# Shaping a minibinder for a DNA repair methyltransferase

Our target is methylated-DNA--protein-cysteine methyltransferase, which repairs DNA by moving an alkyl group from a damaged guanine onto one of its own cysteines. The site we are looking at combines strands, loops and a helix, with acidic side chains lying beside prolines and leucines.

Here is the target: MDLILFDTPLGLMGLEEEDGALVSLRLPGQPMPRIACHETPLLTEGKRQVLEYLAGQRRVFDLPLAPRGTEFYRSVWRALEEIPYGETRSYRDIAQAVGRPKAVRAVGQANHNNPIPIIIPCHRVVGVNGSLTGYAGGLDMKKHLLRLEAGVVEGKER

And here is our starting binder, 73 residues long: MLEEIGLTPEEAEALRRLWRRYYPRYADRLERALEAVERGTADAETIEFLRRRFGTRFRKRLLREEIERARRQ

A model of the two together, with the target as the first chain:
């Protein structure tokens, strides 16, 4: 298990890697793992792509990911990766995409437990009417990321 | 078969070198996985493990750089 910590405009973040794939991104205020920091080519590249995204300069991530979870959780996270930059989907949309249209609450749990936020865009899933009130633990971050993406799309029209 | 994971034999050898350099704790696991693919005996879990790590443009670029480095020797 390898980790780097790095400063961002939003605060300190951490990236974790295992055996050549990213397994976790830690947001500001989350506990950081108690392991030695060790930079690898993947962690260096992951940091670069996250910083580019936060600066509004990157819309798509190109990183090997291996988030840990049940097969259902992993199917949800794969579906999240398909949501284009600047777009959103409802929890019901994701439940349909994974072939479990009745599993809306379980999709919400998987979305909340996404171990690689930002890179796996759980912030792009919103309530049926576009409401953000149901996303505890990350509402301010979610709002910021959605505003960042909307601003980039709007600015491109300039 | 290496084509199942999108690698040429030269890329697979470059990958072995990169893993020994950066992921020595996992190099034996990678070696067993690649050998199973080369022999045609890899199960679906082994194929998915390899695809997740080597299916990105970042990783492909890193392999090309390692191949070029080895050729200059």
């Amino acid at each position: 298990m390898d980790l780097i910590l790095f400063d961002t405009p939003l605060g300190l973040m951490g990236l974790e890697e295992e055996d050549g794939a990213l397994v976790s991104l830690r947001l500001p205020g989350q506990p950081m793992p108690r392991i030695a920091c060790h930079e690898t080519p993947l962690l260096t590249e992951g940091k670069r792509q996250v910083l580019e995204y936060l600066a509004g300069q990157r819309r798509v991530f190109d990183l090997p990911l291996a988030p840990r979870g049940t097969e259902f959780y992993r199917s949800v996270w794969r579906a999240l990766e398909e949501i284009p930059y600047g777009e959103t989907r409802s929890y019901r949309d994701i439940a349909q995409a994974v072939g479990r249209p009745k599993a809306v609450r379980a999709v919400g749990q998987a979305n909340h437990n996404n171990p690689i936020p930002i890179i796996i865009p759980c912030h792009r899933v919103v309530g049926v009417n576009g409401s953000l009130t149901g996303y505890a633990g990350g509402l301010d971050m979610k709002k910021h990321l959605l505003r960042l993406e909307a601003g980039v799309v709007e600015g491109k029209e300039r | 078969m290496l084509e199942e994971i999108g690698l040429t034999p030269e890329e697979a050898e470059a990958l072995r070198r990169l893993w020994r350099r950066y992921y020595p704790r996992y190099a034996d696991r990678l070696e067993r996985a690649l050998e199973a693919v080369e022999r045609g005996t890899a199960d679906a879990e082994t194929i998915e493990f390899l695809r997740r790590r080597f299916g990105t443009r970042f990783r492909k670029r890193l392999l090309r750089e390692e191949i070029e480095r080895a050729r200059r020797q």

Every structure and binding effect you will meet here is a computed prediction, not a measurement.

At the start, the binder's Trp19, Tyr23, Tyr26, Arg29, Phe49, Arg53 and Arg59 surround the target's turn from Glu17 to Ala21. The binder's fourth helix lays Phe58 against the target's Pro41, Leu42 and Glu45. Each new design mutates the best binder so far, which we call the template, and is compared with it.

## Leucine at 52, isoleucine at 62

We begin with leucine in place of Arg52 and isoleucine in place of Leu62. The predicted outcome is a steep decline in binding. In the template, Arg52, on the third helix, hydrogen-bonds to the backbone of target Leu65, while Leu62 rests on target Pro41. The variant cannot be placed reliably, so we cannot tell which mutation is responsible. Neither is kept.

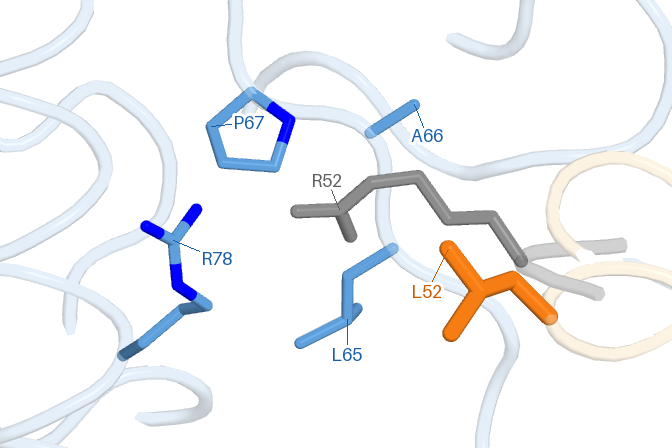
Leucine (orange) in place of Arg52 (gray), with target Leu65, Ala66, Pro67 and Arg78 in blue. Only one of the repeated predictions is pictured each time, with dashes for its possible hydrogen bonds; some don't hold up in repeat predictions, and the text doesn't count them.

## Leucine at 23, isoleucine at 25

The binder is altered by leucine in place of Tyr23 and isoleucine in place of Arg25. Its modelled grip loosens greatly. From a binder loop, Tyr23 hydrogen-bonds to target Glu17 and lies against Gly20, whereas Arg25 only grazes target Met1. Leucine cannot make that bond, which may matter, but no trustworthy arrangement emerges to check. The template stays.

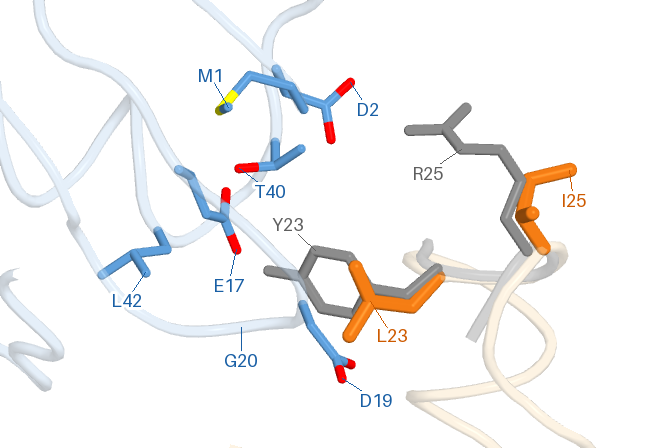
Leucine in place of Tyr23 and isoleucine in place of Arg25, overlaid on the template's pose near target Met1, Glu17 and Gly20.

## Alanine at 2, leucine at 22

Now we look at alanine in place of Leu2 and leucine in place of Tyr22. The prediction is enhanced binding. Binder position 2 makes no lasting contact before or after. Leu22, on the first helix, sits on target Pro41 as the tyrosine did, and its hydrocarbon side chain plausibly suits that nonpolar ring. The contacts do not explain the gain, but both mutations enter the template.

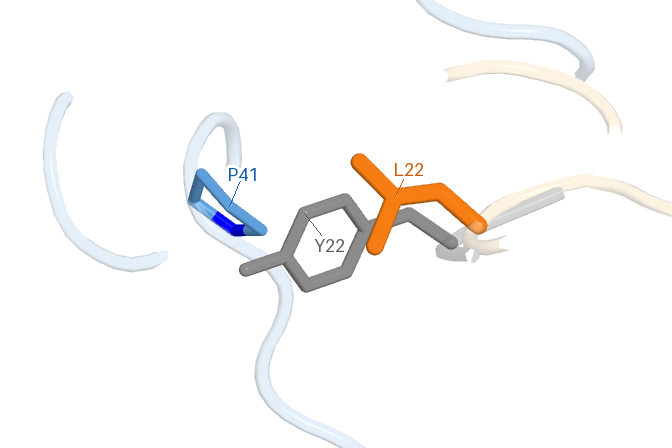
Leucine in place of Tyr22, beside target Pro41.

## Arginine at 23, tyrosine at 59

With arginine in place of Tyr23 and tyrosine in place of Arg59, the design looks, by prediction, like a far worse binder. Yet its contacts seem attractive. Arg23 forms salt bridges with target Asp2 and Glu17 and a hydrogen bond to Thr40. Tyr59 keeps the bond to target Gly20's backbone and adds packing on Gly20 and Pro64.

Elsewhere, contacts come and go: binder Tyr26, for instance, trades a hydrogen bond with target Glu18 for one with Met1, and binder Thr56 leaves target Leu63. Perhaps the overall fit suffers. We keep the template.

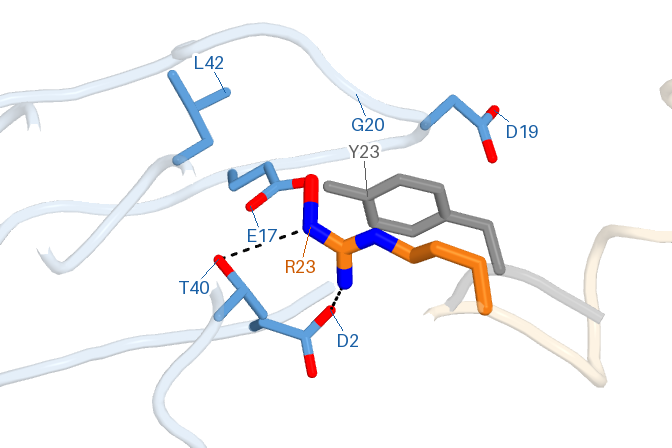
Arginine in place of Tyr23, with target Asp2, Glu17 and Thr40.

## Histidine at 26, lysine at 52

The next change is histidine in place of Tyr26 with lysine in place of Arg52. The computed outcome is a large decline, and both are dropped. In the template, Tyr26, on the second helix, hydrogen-bonds to target Glu18 and covers Asp19, while Arg52 reaches target Leu65 and Glu81. Preserving a ring and a positive charge is apparently not enough, as the variant has no convincing placement.

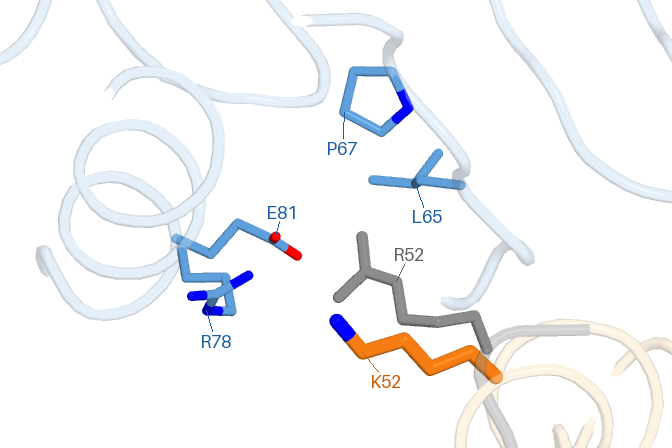
Lysine in place of Arg52, with target Leu65, Arg78 and Glu81.

## Glutamine at 57

We alter the binder with glutamine in place of Arg57, and its predicted grip tightens. This residue opens the fourth helix and hydrogen-bonds to target Asp62 through its own backbone, a bond glutamine retains. A positive charge is evidently unnecessary here despite the acidic neighbour, though the unchanged contact leaves the gain unexplained. Gln57 joins the template.

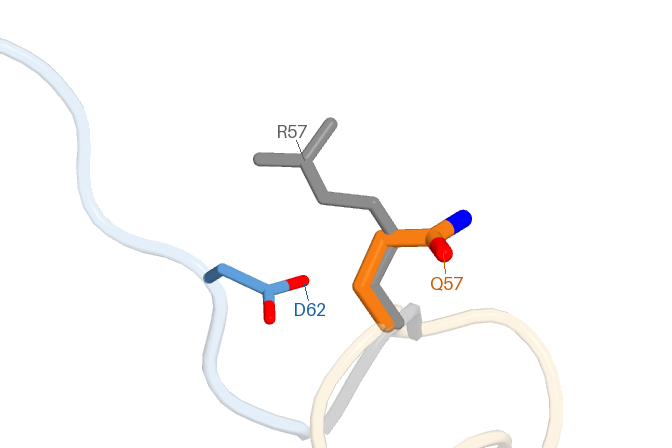
Glutamine in place of Arg57, beside target Asp62.

## Asparagine at 53, lysine at 58

Consider asparagine in place of Arg53 and lysine in place of Phe58. The prediction is sharply reduced binding, with no dependable complex. Arg53 reaches from the third helix to the backbone of target Asp19, and Phe58 covers target Pro41 and Leu42. Asparagine may be too short, and lysine too polar for that patch. The template stands.

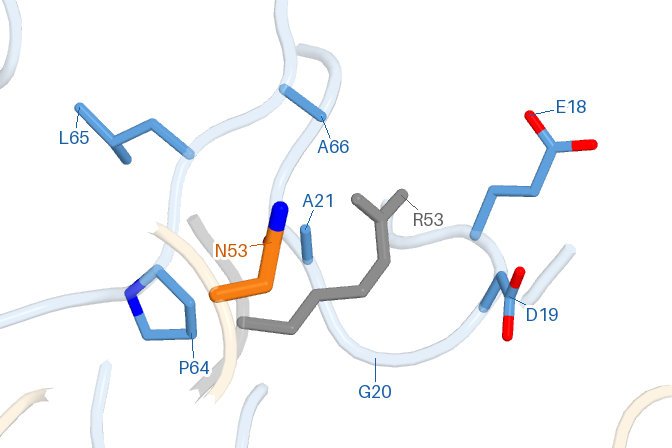
Asparagine in place of Arg53, overlaid on the template's pose near target Asp19, Ala21 and Pro64.

## Leucine at 19

The design with leucine in place of Trp19 looks like a far weaker binder in the model. Trp19, on the first helix, hydrogen-bonds to target Asp19 and lies across Asp19 and Gly20. Leucine offers neither the broad ring nor its NH donor, which probably explains why no clear binding position emerges. This time the loss belongs to a single mutation, and tryptophan stays.

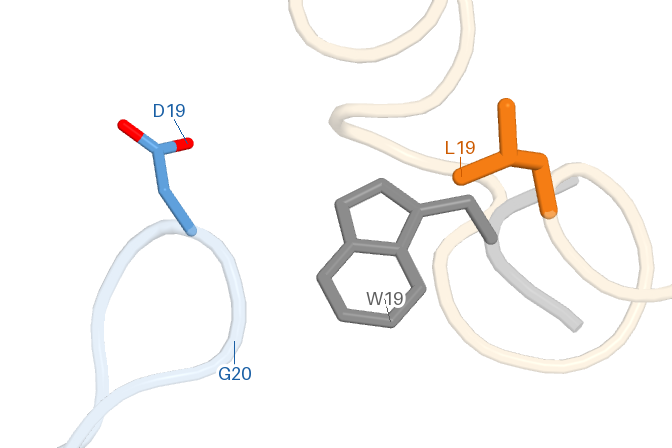
Leucine in place of Trp19, with target Asp19 and Gly20.

## Tyrosine at 53, glutamate at 58

Here the change is tyrosine in place of Arg53 and glutamate in place of Phe58. The expected outcome is a severe decline. Tyrosine may not reproduce arginine's bond to the target's Asp19 backbone, and glutamate would bring negative charge to where Phe58 meets target Glu45. Both are inferences, since the variant's position is uncertain. Neither mutation goes forward.

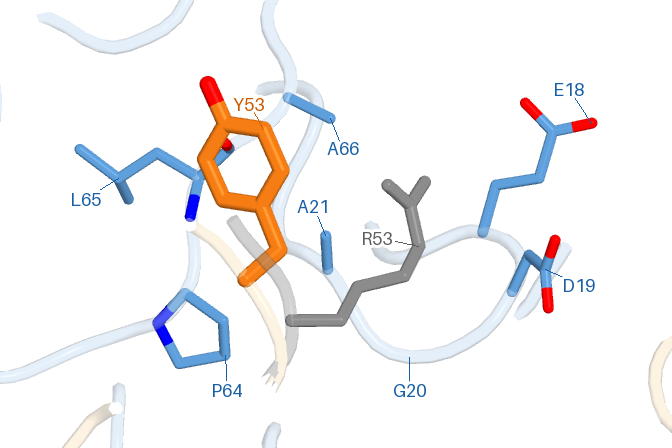
Tyrosine in place of Arg53, overlaid on the template's pose near target Asp19, Gly20 and Ala21.

## Tyrosine at 22, lysine at 23

The binder now takes tyrosine in place of Leu22 and lysine in place of Tyr23. Its computed grip is much looser, and its placement unresolved. Tyrosine has already sat against target Pro41 in the starting binder, so suspicion leans toward losing the ring that meets target Glu17, Asp19 and Gly20, though the pair cannot prove it. The template is unchanged.

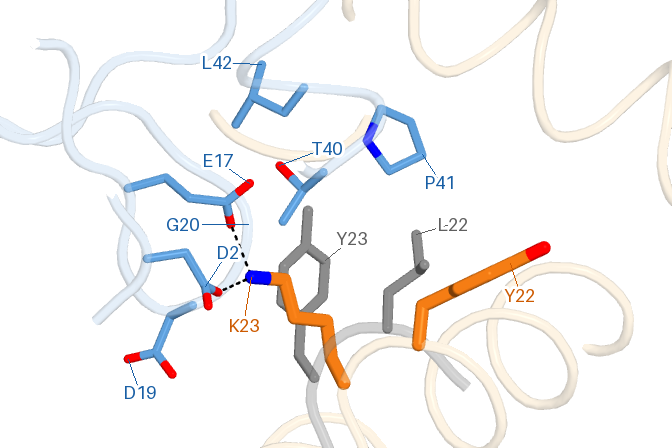
Lysine in place of Tyr23 and tyrosine in place of Leu22, with target Glu17, Gly20 and Pro41.

## Arginine at 26, tyrosine at 52

Let us turn to arginine in place of Tyr26 and tyrosine in place of Arg52. Predicted binding falls a long way, so we keep neither. Arginine might seem a natural partner for target Glu18 and Asp19, but it removes the ring that rests on them. The hydrogen bond to target Leu65 is also at risk. Without a credible complex, the cause stays open.

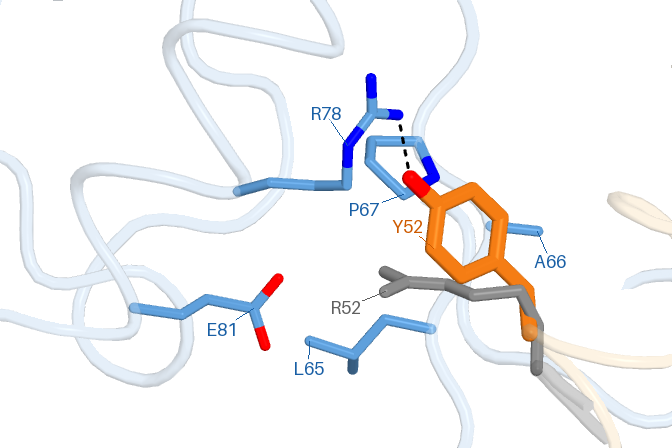
Tyrosine in place of Arg52, with target Leu65, Arg78 and Glu81.

## Leucine at 59, aspartate at 62

With leucine in place of Arg59 and aspartate in place of Leu62, the design is modelled as a much poorer binder, with no well-defined seat on the target. Leucine's side chain cannot hydrogen-bond to target Gly20, and aspartate would set a charge against nonpolar target Pro41. Either could be costly, and both are discarded.

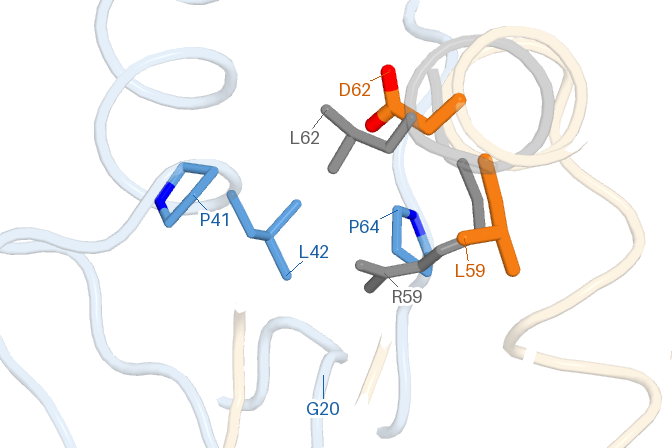
Leucine in place of Arg59 and aspartate in place of Leu62, with target Gly20, Pro41, Leu42 and Pro64.

## Aspartate at 31

Our next change is aspartate in place of Glu31. The predicted outcome is essentially no change in binding. This second-helix position has no persistent contact with the target in either form, so shortening the side chain while keeping its charge probably matters little. The template retains Glu31.

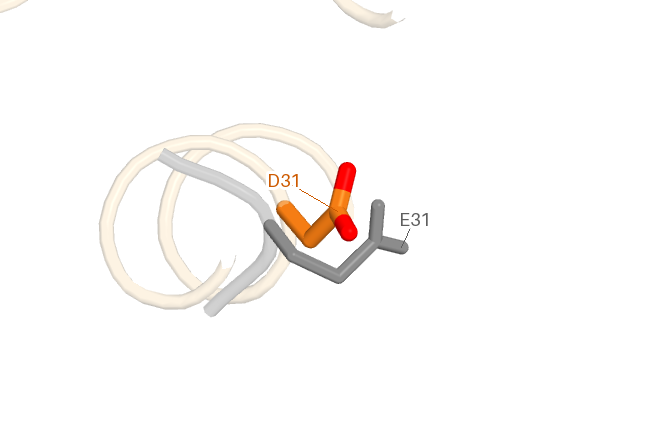
Aspartate in place of Glu31, with no target residue near enough to draw.

## Leucine at 19, phenylalanine at 59

The binder is altered by leucine in place of Trp19 and phenylalanine in place of Arg59. Its expected grip slackens drastically. Leu19 loses tryptophan's hold on target Asp19 and Gly20. Phe59 settles against target Gly20 and Pro64 but gives up the backbone hydrogen bond. Binder Tyr26 also loses its bond to target Glu18, and gains such as a salt bridge from binder Arg25 to target Asp2 apparently cannot compensate. The template holds.

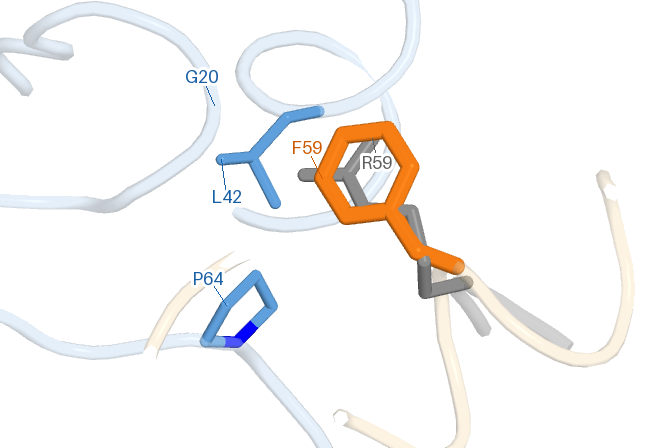
Phenylalanine in place of Arg59, with target Gly20, Leu42 and Pro64.

## Methionine at 52, tyrosine at 59

Now take methionine in place of Arg52 and tyrosine in place of Arg59. The prediction is stronger binding, and this becomes the template. Met52 gives up the hydrogen bond to target Leu65 and merely brushes that loop. Tyr59 preserves the bond to target Gly20's backbone while laying its ring on Gly20 and Pro64.

That combination of bonding and packing is a plausible source of the gain, although neither mutation is tested alone. Recall that the same tyrosine fares badly alongside arginine at 23: a poor pair need not mean two poor mutations.

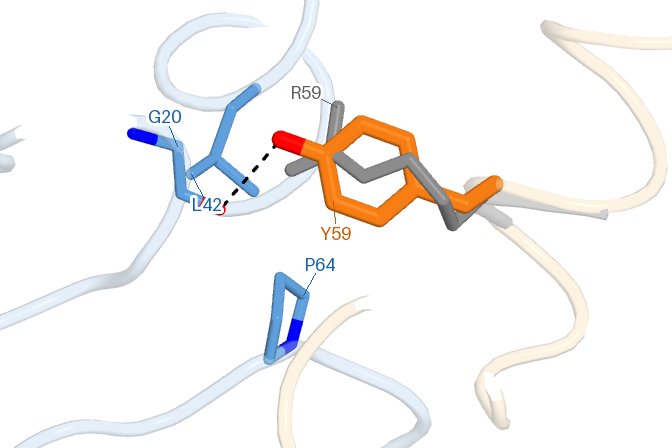
Tyrosine in place of Arg59, with target Gly20, Leu42 and Pro64.

## Histidine at 29, asparagine at 59

The design with histidine in place of Arg29 and asparagine in place of Tyr59 looks far worse in predicted binding. Arg29's salt bridge from the second helix to target Asp19 dwindles to a glancing touch. Asn59 only skims target Gly20 and Pro64, without the hydrogen bond. Both replacements seem too short, and neither is kept.

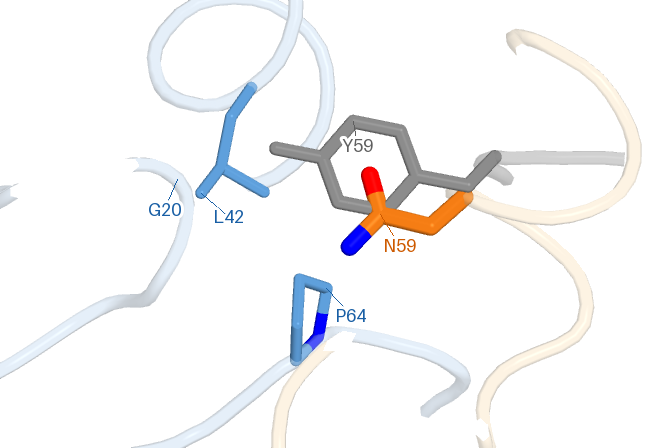
Asparagine in place of Tyr59, with target Gly20, Leu42 and Pro64.

## Phenylalanine at 26, leucine at 49

The change here is phenylalanine in place of Tyr26 and leucine in place of Phe49. Computed binding is about the same, so the template stays. Phe26 loses the hydrogen bond to target Glu18 but still covers Glu18 and Asp19. Leu49 falls out of contact with target Asp19, while binder Trp19 regains packing there. This suggests that the ring at 26 matters more than its hydroxyl.

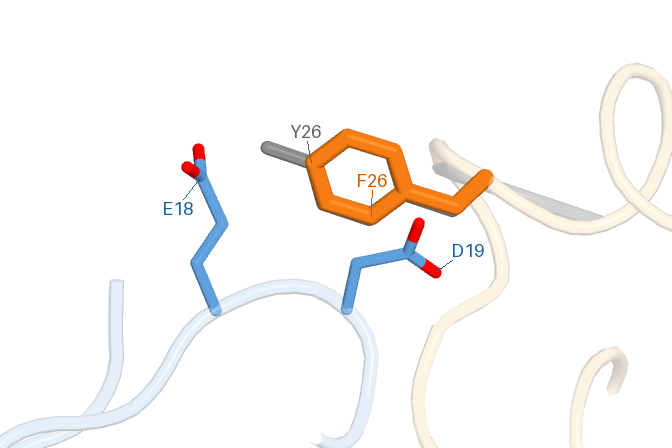
Phenylalanine in place of Tyr26, with target Glu18 and Asp19.

## What this target wants

The best design overall carries Ala2, Leu22, Met52, Gln57 and Tyr59. It is predicted to bind far better than the start, through a confidently modelled interface.

Here is its sequence: MAEEIGLTPEEAEALRRLWRRLYPRYADRLERALEAVERGTADAETIEFLRMRFGTQFYKRLLREEIERARRQ

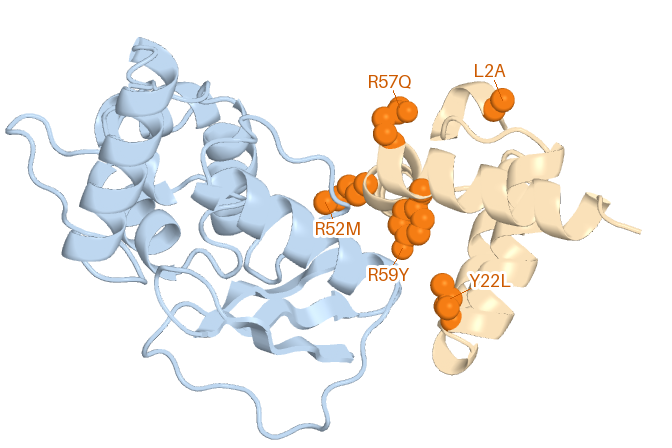
The whole final complex, with the target pale blue, the binder pale orange and the side chains that differ from the start as orange spheres.

The predictions favor a binder that surrounds the target's Glu17 to Ala21 turn with rings and hydrogen-bond donors. The clearest case is tryptophan at binder position 19. Paired mutations also point to tyrosine at 23, tyrosine or phenylalanine at 26, and tyrosine at 59, spanning target Gly20 and Pro64. Long arginines at binder positions 29 and 53 reach the side chain and backbone of target Asp19, respectively.

Next door, the predictions favor nonpolar cover for target Pro41, supplied by binder Leu22 and Phe58, with the start of the fourth helix bonding through its backbone to target Asp62. Glutamine is preferred to arginine at binder position 57, while positions 31 and 49 tolerate the conservative changes tried.

What the predictions discourage is shortening the side chains that reach the turn with a hydrogen bond or salt bridge, or trading interface rings for charges. Acidic as this site is, every design that replaces a contacting aromatic residue with lysine or arginine is predicted to bind far worse.